# Mutating an antibody against a GyrI-like domain

The target is a GyrI-like small molecule binding domain-containing protein from Actinomycetes, and this sequence may be just one domain of it. The site spans a helix, neighboring strands and loops, mixing hydrophobic surface, exposed backbone and charged side chains.

Target sequence: MRVRDLPALEQAATIVHRGSMDGVLPTAQTLARWIDTHGYRAVGYPREINLECPDDRDDWVTELQAPVIRAT

Starting antibody Fv, heavy and light chains: VH: QVQLVQSGAEVKKPGSSVKVSCRASGGNFRRYAFSWVRQAPGQGLEWMGGIIPINGTTHYAQKFQGRVTITADASTSTAYMELSSLRSEDTAVYYCARGFIGWIVDVTARIGPLDYWGQGTLVTVSS VL: AIRMTQSPSSVSASVGDRVTITCRASQSIDLFLAWYQQKPGKAPKLLIYSASTLQSGVPSRFSGSGSGTDFTLTISSLQPEDFATYYCQQSKSGLLTFGPGTKVDIK

The two are predicted to dock like this:
Amino acid sequence: MRVRDLPALEQAATIVHRGSMDGVLPTAQTLARWIDTHGYRAVGYPREINLECPDDRDDWVTELQAPVIRAT
Amino acid sequence: QVQLVQSGAEVKKPGSSVKVSCRASGGNFRRYAFSWVRQAPGQGLEWMGGIIPINGTTHYAQKFQGRVTITADASTSTAYMELSSLRSEDTAVYYCARGFIGWIVDVTARIGPLDYWGQGTLVTVSS
Amino acid sequence: AIRMTQSPSSVSASVGDRVTITCRASQSIDLFLAWYQQKPGKAPKLLIYSASTLQSGVPSRFSGSGSGTDFTLTISSLQPEDFATYYCQQSKSGLLTFGPGTKVDIK
């Protein structure tokens, strides 16, 4: 008989925010509602991944990645 | 570049109050939460409370409930902490720090990790 | 109230050593854990949030792991600038709680 540590699998719910990060709150709330209504629970703060950072901040593209688990 | 600049050191008598300011620059003030954390000489970090300026929500650690007031002025991008009824054990460095806002803001109004910190303000309470 | 503990309270180490610091929460905090570095006379600096996500500009020799109640900060190869005190912090409840800190000193 042996006890083994299995790798933990991290799941993330994601959304792409297009535009200045000053306007990110509605995008974040959309992701939060999706998580809640699809049987998931957020378990940490999201990562913000800059996909495109041109000089004009209104043209930024940012992915939000929230770690999740099933709610039950 | 994000920068938090605090008001200068203060010497106070027991029983008085102190109000420390924290001016934020280099970011959108309304996008973040602001916390106050103190550190007595040779001691660890102690969270006092915080504010979410976008909706005015405040949270206070139980130890400071009733003695601390945290406010924010978005027009000047400045957070404030006032501590009343000062005692000698309130001698500490007081930090302001910017934090993430929890994404479920309307439900939990969470104050998250503290990504940028002010330089600290020494408050000395002595007779 | 969620209590946080850290182990060890201090460690003496040499440049190049692997250093491991443990943080425990009195109840599950999921991944709502952050790690901070503080040098004497300086404000704390955020290293890691959500248990394992490196803050921008933090060297890759820092890593975090764990979930629930048990968390670990690892410095894979200690550098001279890493001698500091390290704090964990929970942010699940909307009331933030710091651990007591772990001092990493020169051997």
């Amino acid at each position: 008989m042996r006890v083994r540590d299995l790798p933990a699998l991290e799941q993330a719910a994601t959304i792409v925010h297009r535009g200045s990060m000053d306007g990110v709150l509605p995008t974040a709330q959309t992701l939060a509602r999706w998580i809640d209504t699809h049987g998931y629970r957020a378990v940490g703060y999201p990562r913000e991944i800059n996909l495109e950072c041109p000089d004009d901040r209104d043209d930024w593209v940012t992915e939000l990645q929230a770690p999740v688990i099933r709610a039950t | 570049q994000v920068q938090l600049v605090q008001s200068g050191a203060e010497v106070k008598k027991p029983g008085s109050s102190v109000k420390v300011s924290c001016r934020a620059s280099g970011g959108n003030f309304r996008r973040y939460a602001f916390s106050w954390v103190r550190q007595a000489p040779g001691q660890g970090l102690e969270w006092m409370g915080g504010i979410i300026p976008i909706n005015g929500t405040t949270h206070y650690a139980q130890k400071f409930q009733g003695r601390v007031t945290i406010t924010a002025d978005a027009s000047t991008s400045t957070a404030y902490m006032e501590l009343s009824s000062l005692r000698s054990e309130d001698t500490a460095v007081y930090y302001c720090a910017r934090g993430f806002i929890g994404w479920i803001v309307d439900v939990t109004a969470r104050i998250g990790p503290l990504d940028y910190w002010g330089q600290g303000t020494l408050v000395t309470v002595s007779s | 109230a969620i209590r946080m503990t850290q182990s060890p309270s201090s460690v003496s180490a040499s440049v190049g050593d692997r250093v491991t610091i443990t943080c425990r929460a009195s109840q599950s905090i999921d991944l709502f854990l952050a790690w901070y570095q503080q040098k004497p006379g300086k404000a704390p600096k955020l290293l890691i949030y959500s248990a394992s996500t490196l803050q921008s500009g933090v060297p890759s020799r820092f890593s975090g792991s764990g979930s629930g109640t048990d968390f670990t900060l690892t410095i894979s190869s200690l550098q001279p600038e890493d001698f500091a005190t390290y704090y964990c912090q929970q942010s699940k409840s909307g009331l933030l709680t710091f651990g007591p800190g772990t001092k990493v000193d020169i051997k």

Numbering runs sequentially along each chain. Antibody residues are labeled heavy or light; all others belong to the target. All structures and binding effects here are computed, so experiments might show something different.

Each step mutates the parent, meaning the best design so far. Initially, the light chain lies along the target's Arg41 to Arg47 stretch, while heavy CDR-H1 reaches Met21 and Asp22, and CDR-H3 meets Tyr45 and the helix.

## Step 1: Heavy Arg31Tyr + heavy Pro113Asn

Against the parent, heavy Arg31Tyr + Pro113Asn is predicted to leave the antibody a poorer binder. In the parent, heavy Arg31 in CDR-H1 forms a salt bridge with Glu48, hydrogen-bonds to the Met21 backbone and packs against Met21 and Val24. Heavy Pro113 in CDR-H3 rests on Tyr45.

The variant has no reliable pose, so its contacts are unknown. Losing arginine's charge or proline's rigidity could be responsible.

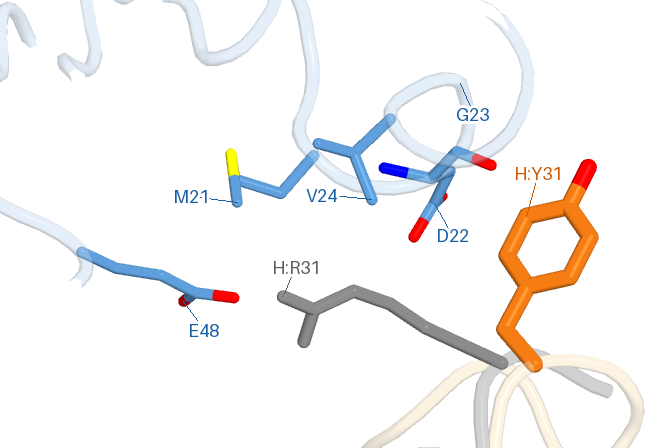
Heavy Arg31Tyr near target Met21, Val24 and Glu48, with the old side chain gray, the new one orange and target residues blue. Here and below, any dashes link polar atoms that lie close in one sampled model; only those that persist from model to model count as bonds in the text.

## Step 2: Light Leu31Tyr + light Thr53Ile

With light Leu31Tyr + Thr53Ile, binding is expected to decrease relative to the parent. Light Leu31 in CDR-L1 sits against Val43 and Pro67 and shares a backbone hydrogen bond with Val43, while light Thr53 in CDR-L2 touches Arg47.

No dependable pose emerges. A bulky tyrosine might disturb the backbone pairing, but isoleucine's loss of a hydroxyl beside Arg47 could also matter.

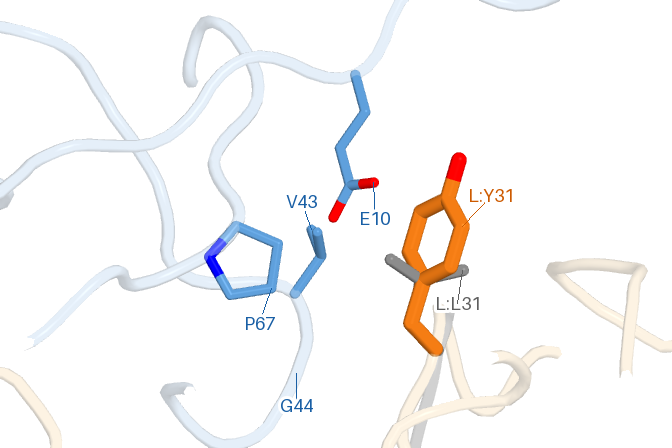
Light Leu31Tyr near target Val43 and Pro67.

## Step 3: Light Asp30Ser

For the light Asp30Ser variant, predicted binding strength shrinks. Light Asp30 in CDR-L1 pairs with the charge of Arg41 and contacts Val43. Serine is shorter and neutral, and the variant cannot be placed with confidence, suggesting that the salt bridge helps anchor this loop.

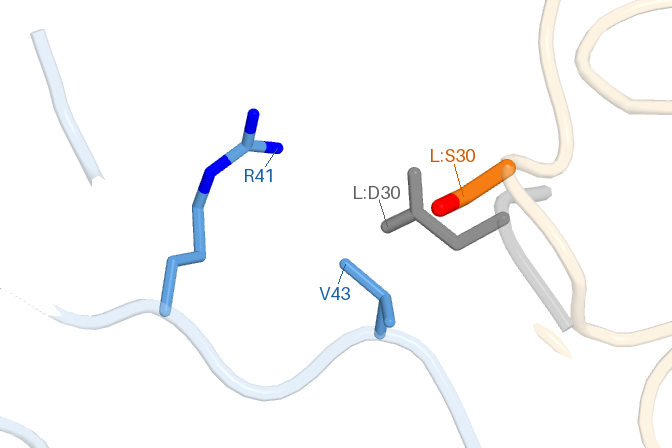
Light Asp30Ser near target Arg41 and Val43.

## Step 4: Heavy Gly102Asn + light Ser91Asp

With heavy Gly102Asn + light Ser91Asp, modeled binding stays about where it was, and the parent is kept. Both original residues, in CDR-H3 and CDR-L3, only graze Tyr45. Heavy Asn102 now packs against it, but light Asp91 makes no lasting contact and heavy Arg31 leaves Val24. These changes may cancel, or each may matter little.

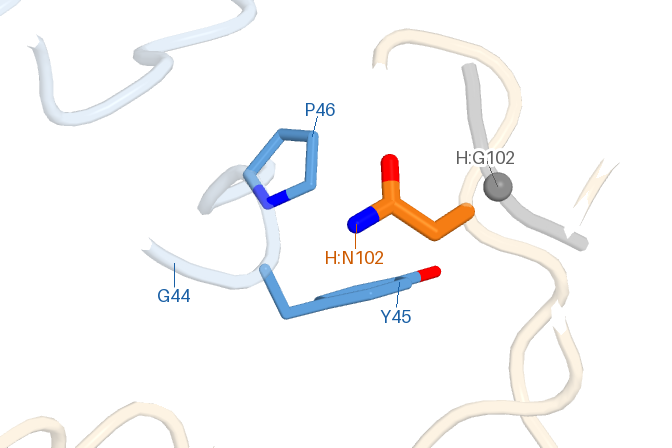
Heavy Gly102Asn near target Gly44, Tyr45 and Pro46.

## Step 5: Light Ser50Val

Carrying light Ser50Val, the antibody is predicted to bind worse than the parent. Light Ser50 in CDR-L2 hydrogen-bonds to the Tyr45 backbone. Valine has no hydroxyl and adds branched bulk, either of which could explain why no convincing pose appears.

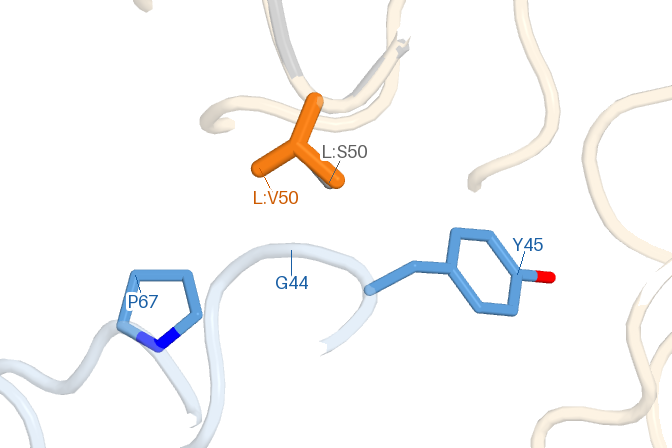
Light Ser50Val near target Gly44, Tyr45 and Pro67.

## Step 6: Light Asp30Gln

Light Asp30Gln is predicted to make the antibody a poorer binder than the parent, and the pose is uncertain. Glutamine is longer than serine and can hydrogen-bond, but it cannot form aspartate's salt bridge with Arg41. Polarity alone appears insufficient here.

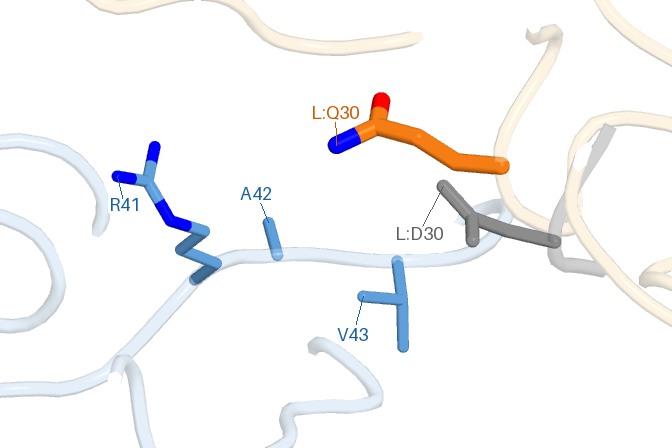
Light Asp30Gln near target Arg41, Ala42 and Val43.

## Step 7: Heavy Trp103Gln + light Asp30Met

Once heavy Trp103Gln + light Asp30Met is introduced, binding is expected to fall below the parent's, with no trustworthy pose. Heavy Trp103 in CDR-H3 covers the hydrophobic Ala28, Leu31 and Pro46, a poor match for polar glutamine. Methionine again removes the charge facing Arg41, so the cost of losing the ring cannot be isolated.

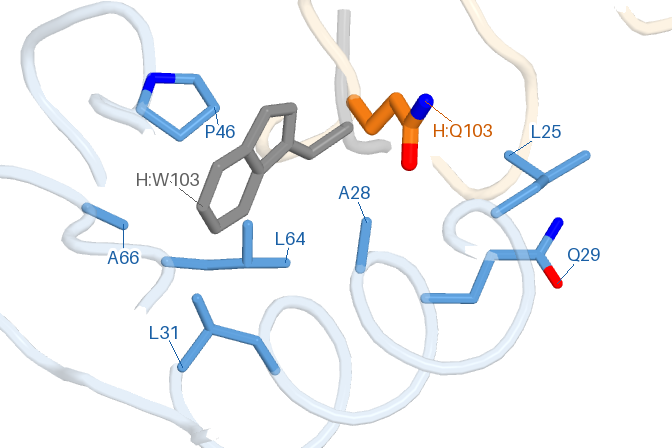
Heavy Trp103Gln near target Ala28, Leu31 and Pro46.

## Step 8: Light Leu31Ile + light Ser91Phe

For light Leu31Ile + Ser91Phe, the computed strength of binding drops, and the pose is unresolved. Isoleucine branches closer to the backbone than leucine, which might upset the pairing with Val43. Alternatively, phenylalanine might crowd Tyr45, which serine only brushes.

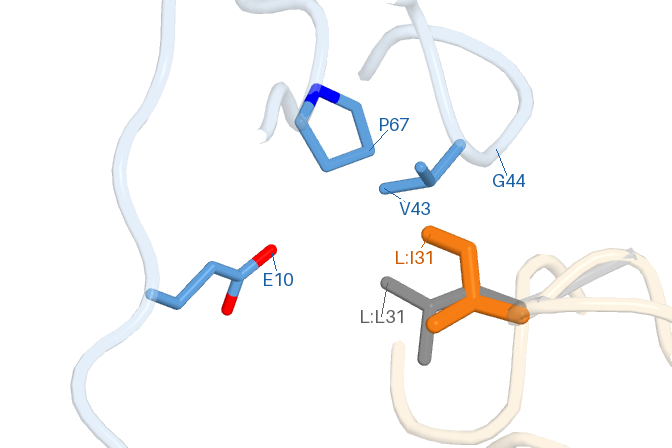
Light Leu31Ile near target Val43 and Pro67.

## Step 9: Heavy Arg110Lys + light Asp30Gln

With heavy Arg110Lys + light Asp30Gln, predicted binding goes down, and no reliable pose is found. Heavy Arg110 in CDR-H3 has only marginal contact with Tyr45, and lysine keeps its charge. Light Asp30Gln is unfavorable alone, so this shows only that the lysine does not rescue it.

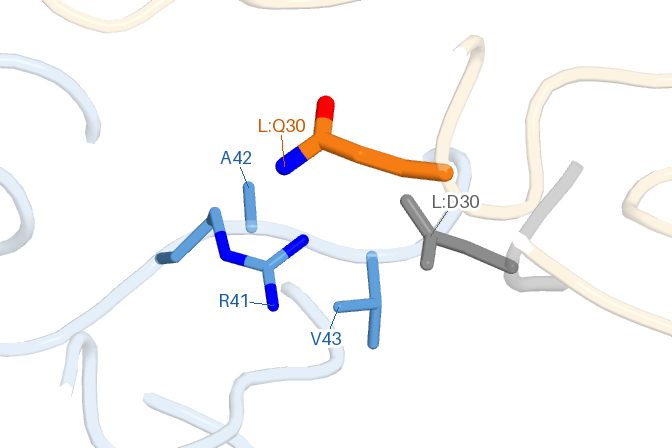
Light Asp30Gln near target Arg41, Ala42 and Val43.

## Step 10: Light Phe32Met

Carrying light Phe32Met, the antibody is expected to bind less well than the parent. Light Phe32 in CDR-L1 lies across Val43, Gly44 and Tyr45. The methionine variant has no clear pose, perhaps because a flexible chain covers this stretch less effectively than a flat ring.

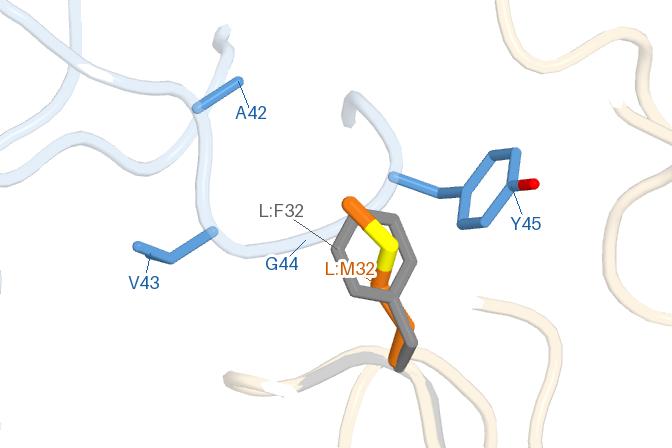
Light Phe32Met near target Val43, Gly44 and Tyr45.

## Step 11: Heavy Val105Asp

Against the parent, heavy Val105Asp is predicted to make the antibody a better binder, and the variant becomes the new parent. Heavy Val105 in CDR-H3 has no persistent target contact, and the aspartate lands near the like-charged Asp36, which does not explain a gain.

Elsewhere, heavy Arg31 gains packing against Leu25, heavy Trp103 reaches Gln29, and heavy Asp106 forms a backbone hydrogen bond with Gln29. The benefit may be indirect, with the loop settling differently against the helix.

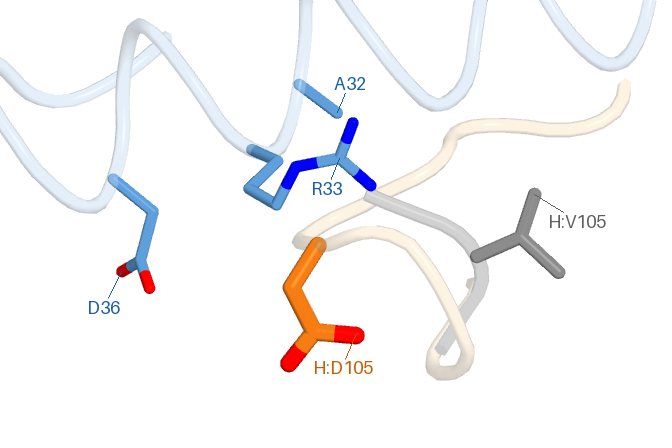
Heavy Val105Asp near target Ala32, Arg33 and Asp36.

## Step 12: Heavy Trp103Phe + heavy Pro113Arg

With heavy Trp103Phe + Pro113Arg, binding is expected to increase greatly over the parent. The smaller ring of heavy Phe103 keeps tryptophan's contacts with Ala28 and Gln29 and adds Leu25. Heavy Arg113 trades proline's packing on Tyr45 for a hydrogen bond to the Pro46 backbone.

Heavy Phe100 gains Pro46 and Glu48, heavy Asn28 regains a hydrogen bond to Asp22, and heavy Asp105 no longer sits close to Asp36. Heavy Arg110's packing and light Ser91's hydrogen bond with Tyr45 are lost. CDR-H3 seems to fit better overall, though neither mutation can be credited alone. Both are carried into the new parent.

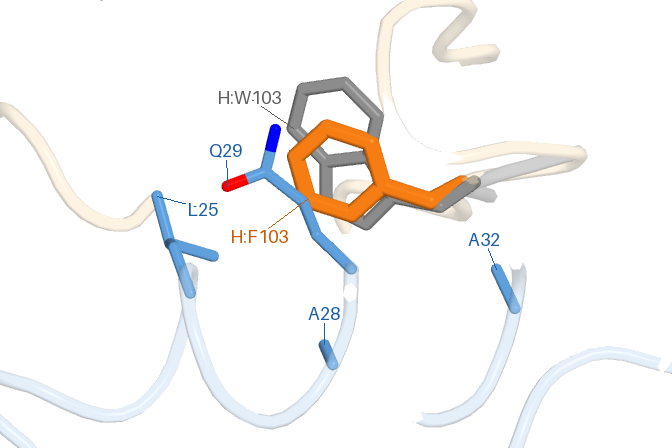
Heavy Trp103Phe near target Leu25, Ala28 and Gln29.

## Step 13: Light Ser50Asp

For light Ser50Asp, predicted binding weakens. Aspartate loses serine's hydrogen bond to the Tyr45 backbone and scarcely reaches that residue. Light Thr53 also leaves Arg47, heavy Phe100 leaves Glu48, and heavy Arg113 loses its bond to Pro46. Since neither valine nor aspartate substitutes well, the position probably needs a small hydrogen-bond donor.

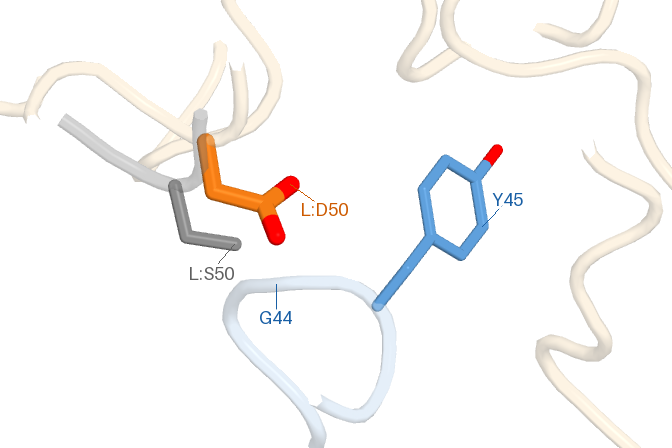
Light Ser50Asp near target Gly44 and Tyr45.

## Step 14: Heavy Asp106Ser + light Phe32Trp

With heavy Asp106Ser + light Phe32Trp, modeled binding goes down sharply. Heavy Ser106 in CDR-H3 keeps the backbone bond to Gln29 and still touches Arg33, but lacks aspartate's salt bridge to it. Light Trp32 retains phenylalanine's packing and adds a hydrogen bond to the Val43 backbone.

Heavy Arg31 also gains a bond to the Met21 backbone, yet heavy Ile54 leaves Leu25 and heavy Phe100 leaves Tyr45 and Pro46. The new hydrogen bonds apparently cannot repay these losses, whichever mutation causes them.

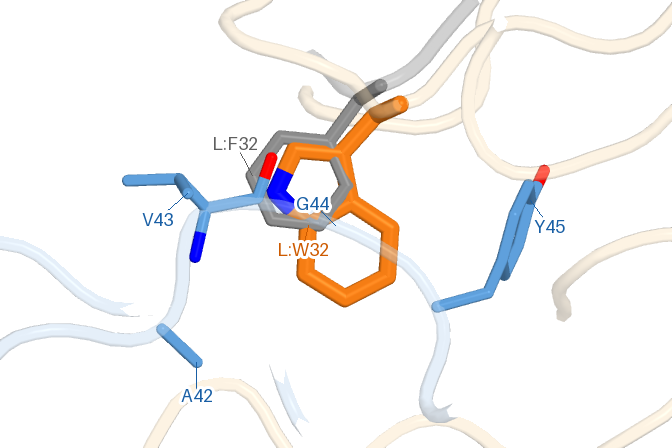
Light Phe32Trp near target Val43, Gly44 and Tyr45.

## Step 15: Heavy Gly102Val + heavy Asp106Tyr

Carrying heavy Gly102Val + Asp106Tyr, the antibody is predicted to bind far worse than the parent. Heavy Val102 packs against Tyr45, and light Ser91 regains its hydrogen bond there. Heavy Tyr106 keeps the backbone bond and rests on Gln29 and Arg33, but cannot form the salt bridge.

Heavy Phe100 again loses Tyr45 and Pro46, and heavy Asn28 loses its bond to Asp22. The missing charge, shared with step 14, is a plausible cause, although valine may also contribute.

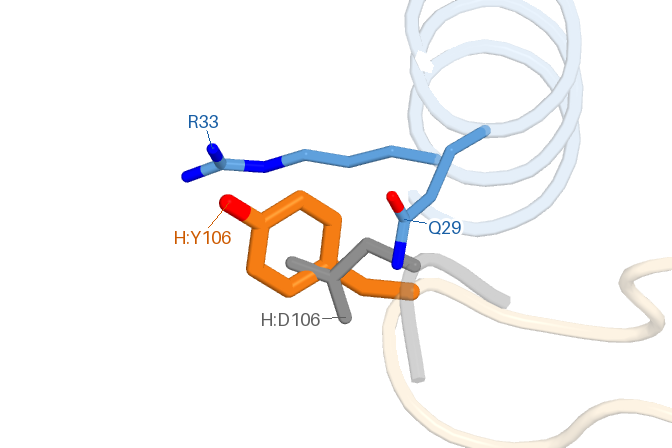
Heavy Asp106Tyr near target Gln29 and Arg33.

## Step 16: Heavy Gly112Ile

Against the parent, heavy Gly112Ile is predicted to leave the antibody a much poorer binder. Heavy Gly112 in CDR-H3 only skims Tyr45. Isoleucine packs against it, but heavy Phe100 loses that contact, heavy Ile54 leaves Leu25, and heavy Asn28's bond to Asp22 breaks. Glycine probably provides room or a backbone shape that the loop needs.

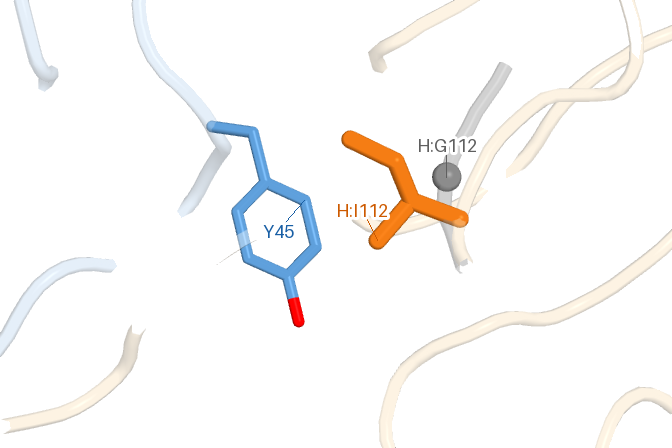
Heavy Gly112Ile near target Tyr45.

## The resulting design and what the target favors

The best design comes from step 12 and carries heavy Trp103Phe + Val105Asp + Pro113Arg. It is predicted to bind far better than the starting antibody, with moderate confidence in the modeled interface.

Final sequence: VH: QVQLVQSGAEVKKPGSSVKVSCRASGGNFRRYAFSWVRQAPGQGLEWMGGIIPINGTTHYAQKFQGRVTITADASTSTAYMELSSLRSEDTAVYYCARGFIGFIDDVTARIGRLDYWGQGTLVTVSS VL: AIRMTQSPSSVSASVGDRVTITCRASQSIDLFLAWYQQKPGKAPKLLIYSASTLQSGVPSRFSGSGSGTDFTLTISSLQPEDFATYYCQQSKSGLLTFGPGTKVDIK

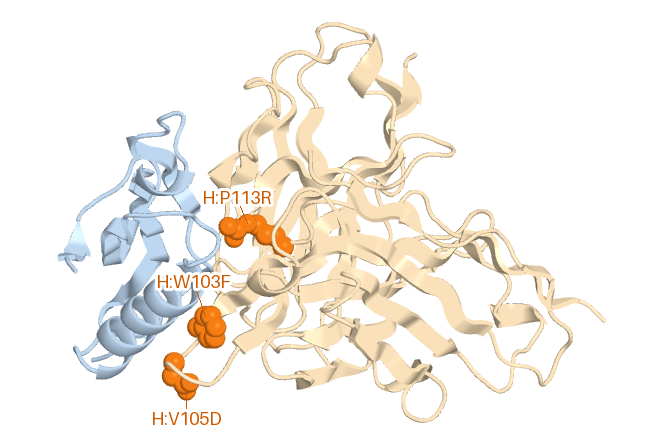
The final complex, with the target pale blue, the antibody pale orange and side chains that differ from the start as orange spheres.

On the light chain, the predictions favor an acidic residue at 30 facing Arg41, an aromatic ring at 32 over Val43 to Tyr45, and a small hydroxyl at 50 for the Tyr45 backbone. Light Leu31 seems worth keeping, though it changes only alongside other mutations.

On the heavy chain, they favor aspartate at 105 and the pairing of Phe103 on the helix with Arg113 at the Pro46 backbone. Less directly, they support keeping the salt bridges from heavy Asp106 to Arg33 and heavy Arg31 to Glu48, along with heavy Phe100 against Tyr45 and Pro46.

The predictions argue against neutralizing these charges or adding bulk beside Tyr45, especially at heavy Gly112. Every large predicted drop coincides with heavy Phe100 leaving Tyr45, even as the mutated residues make new contacts of their own.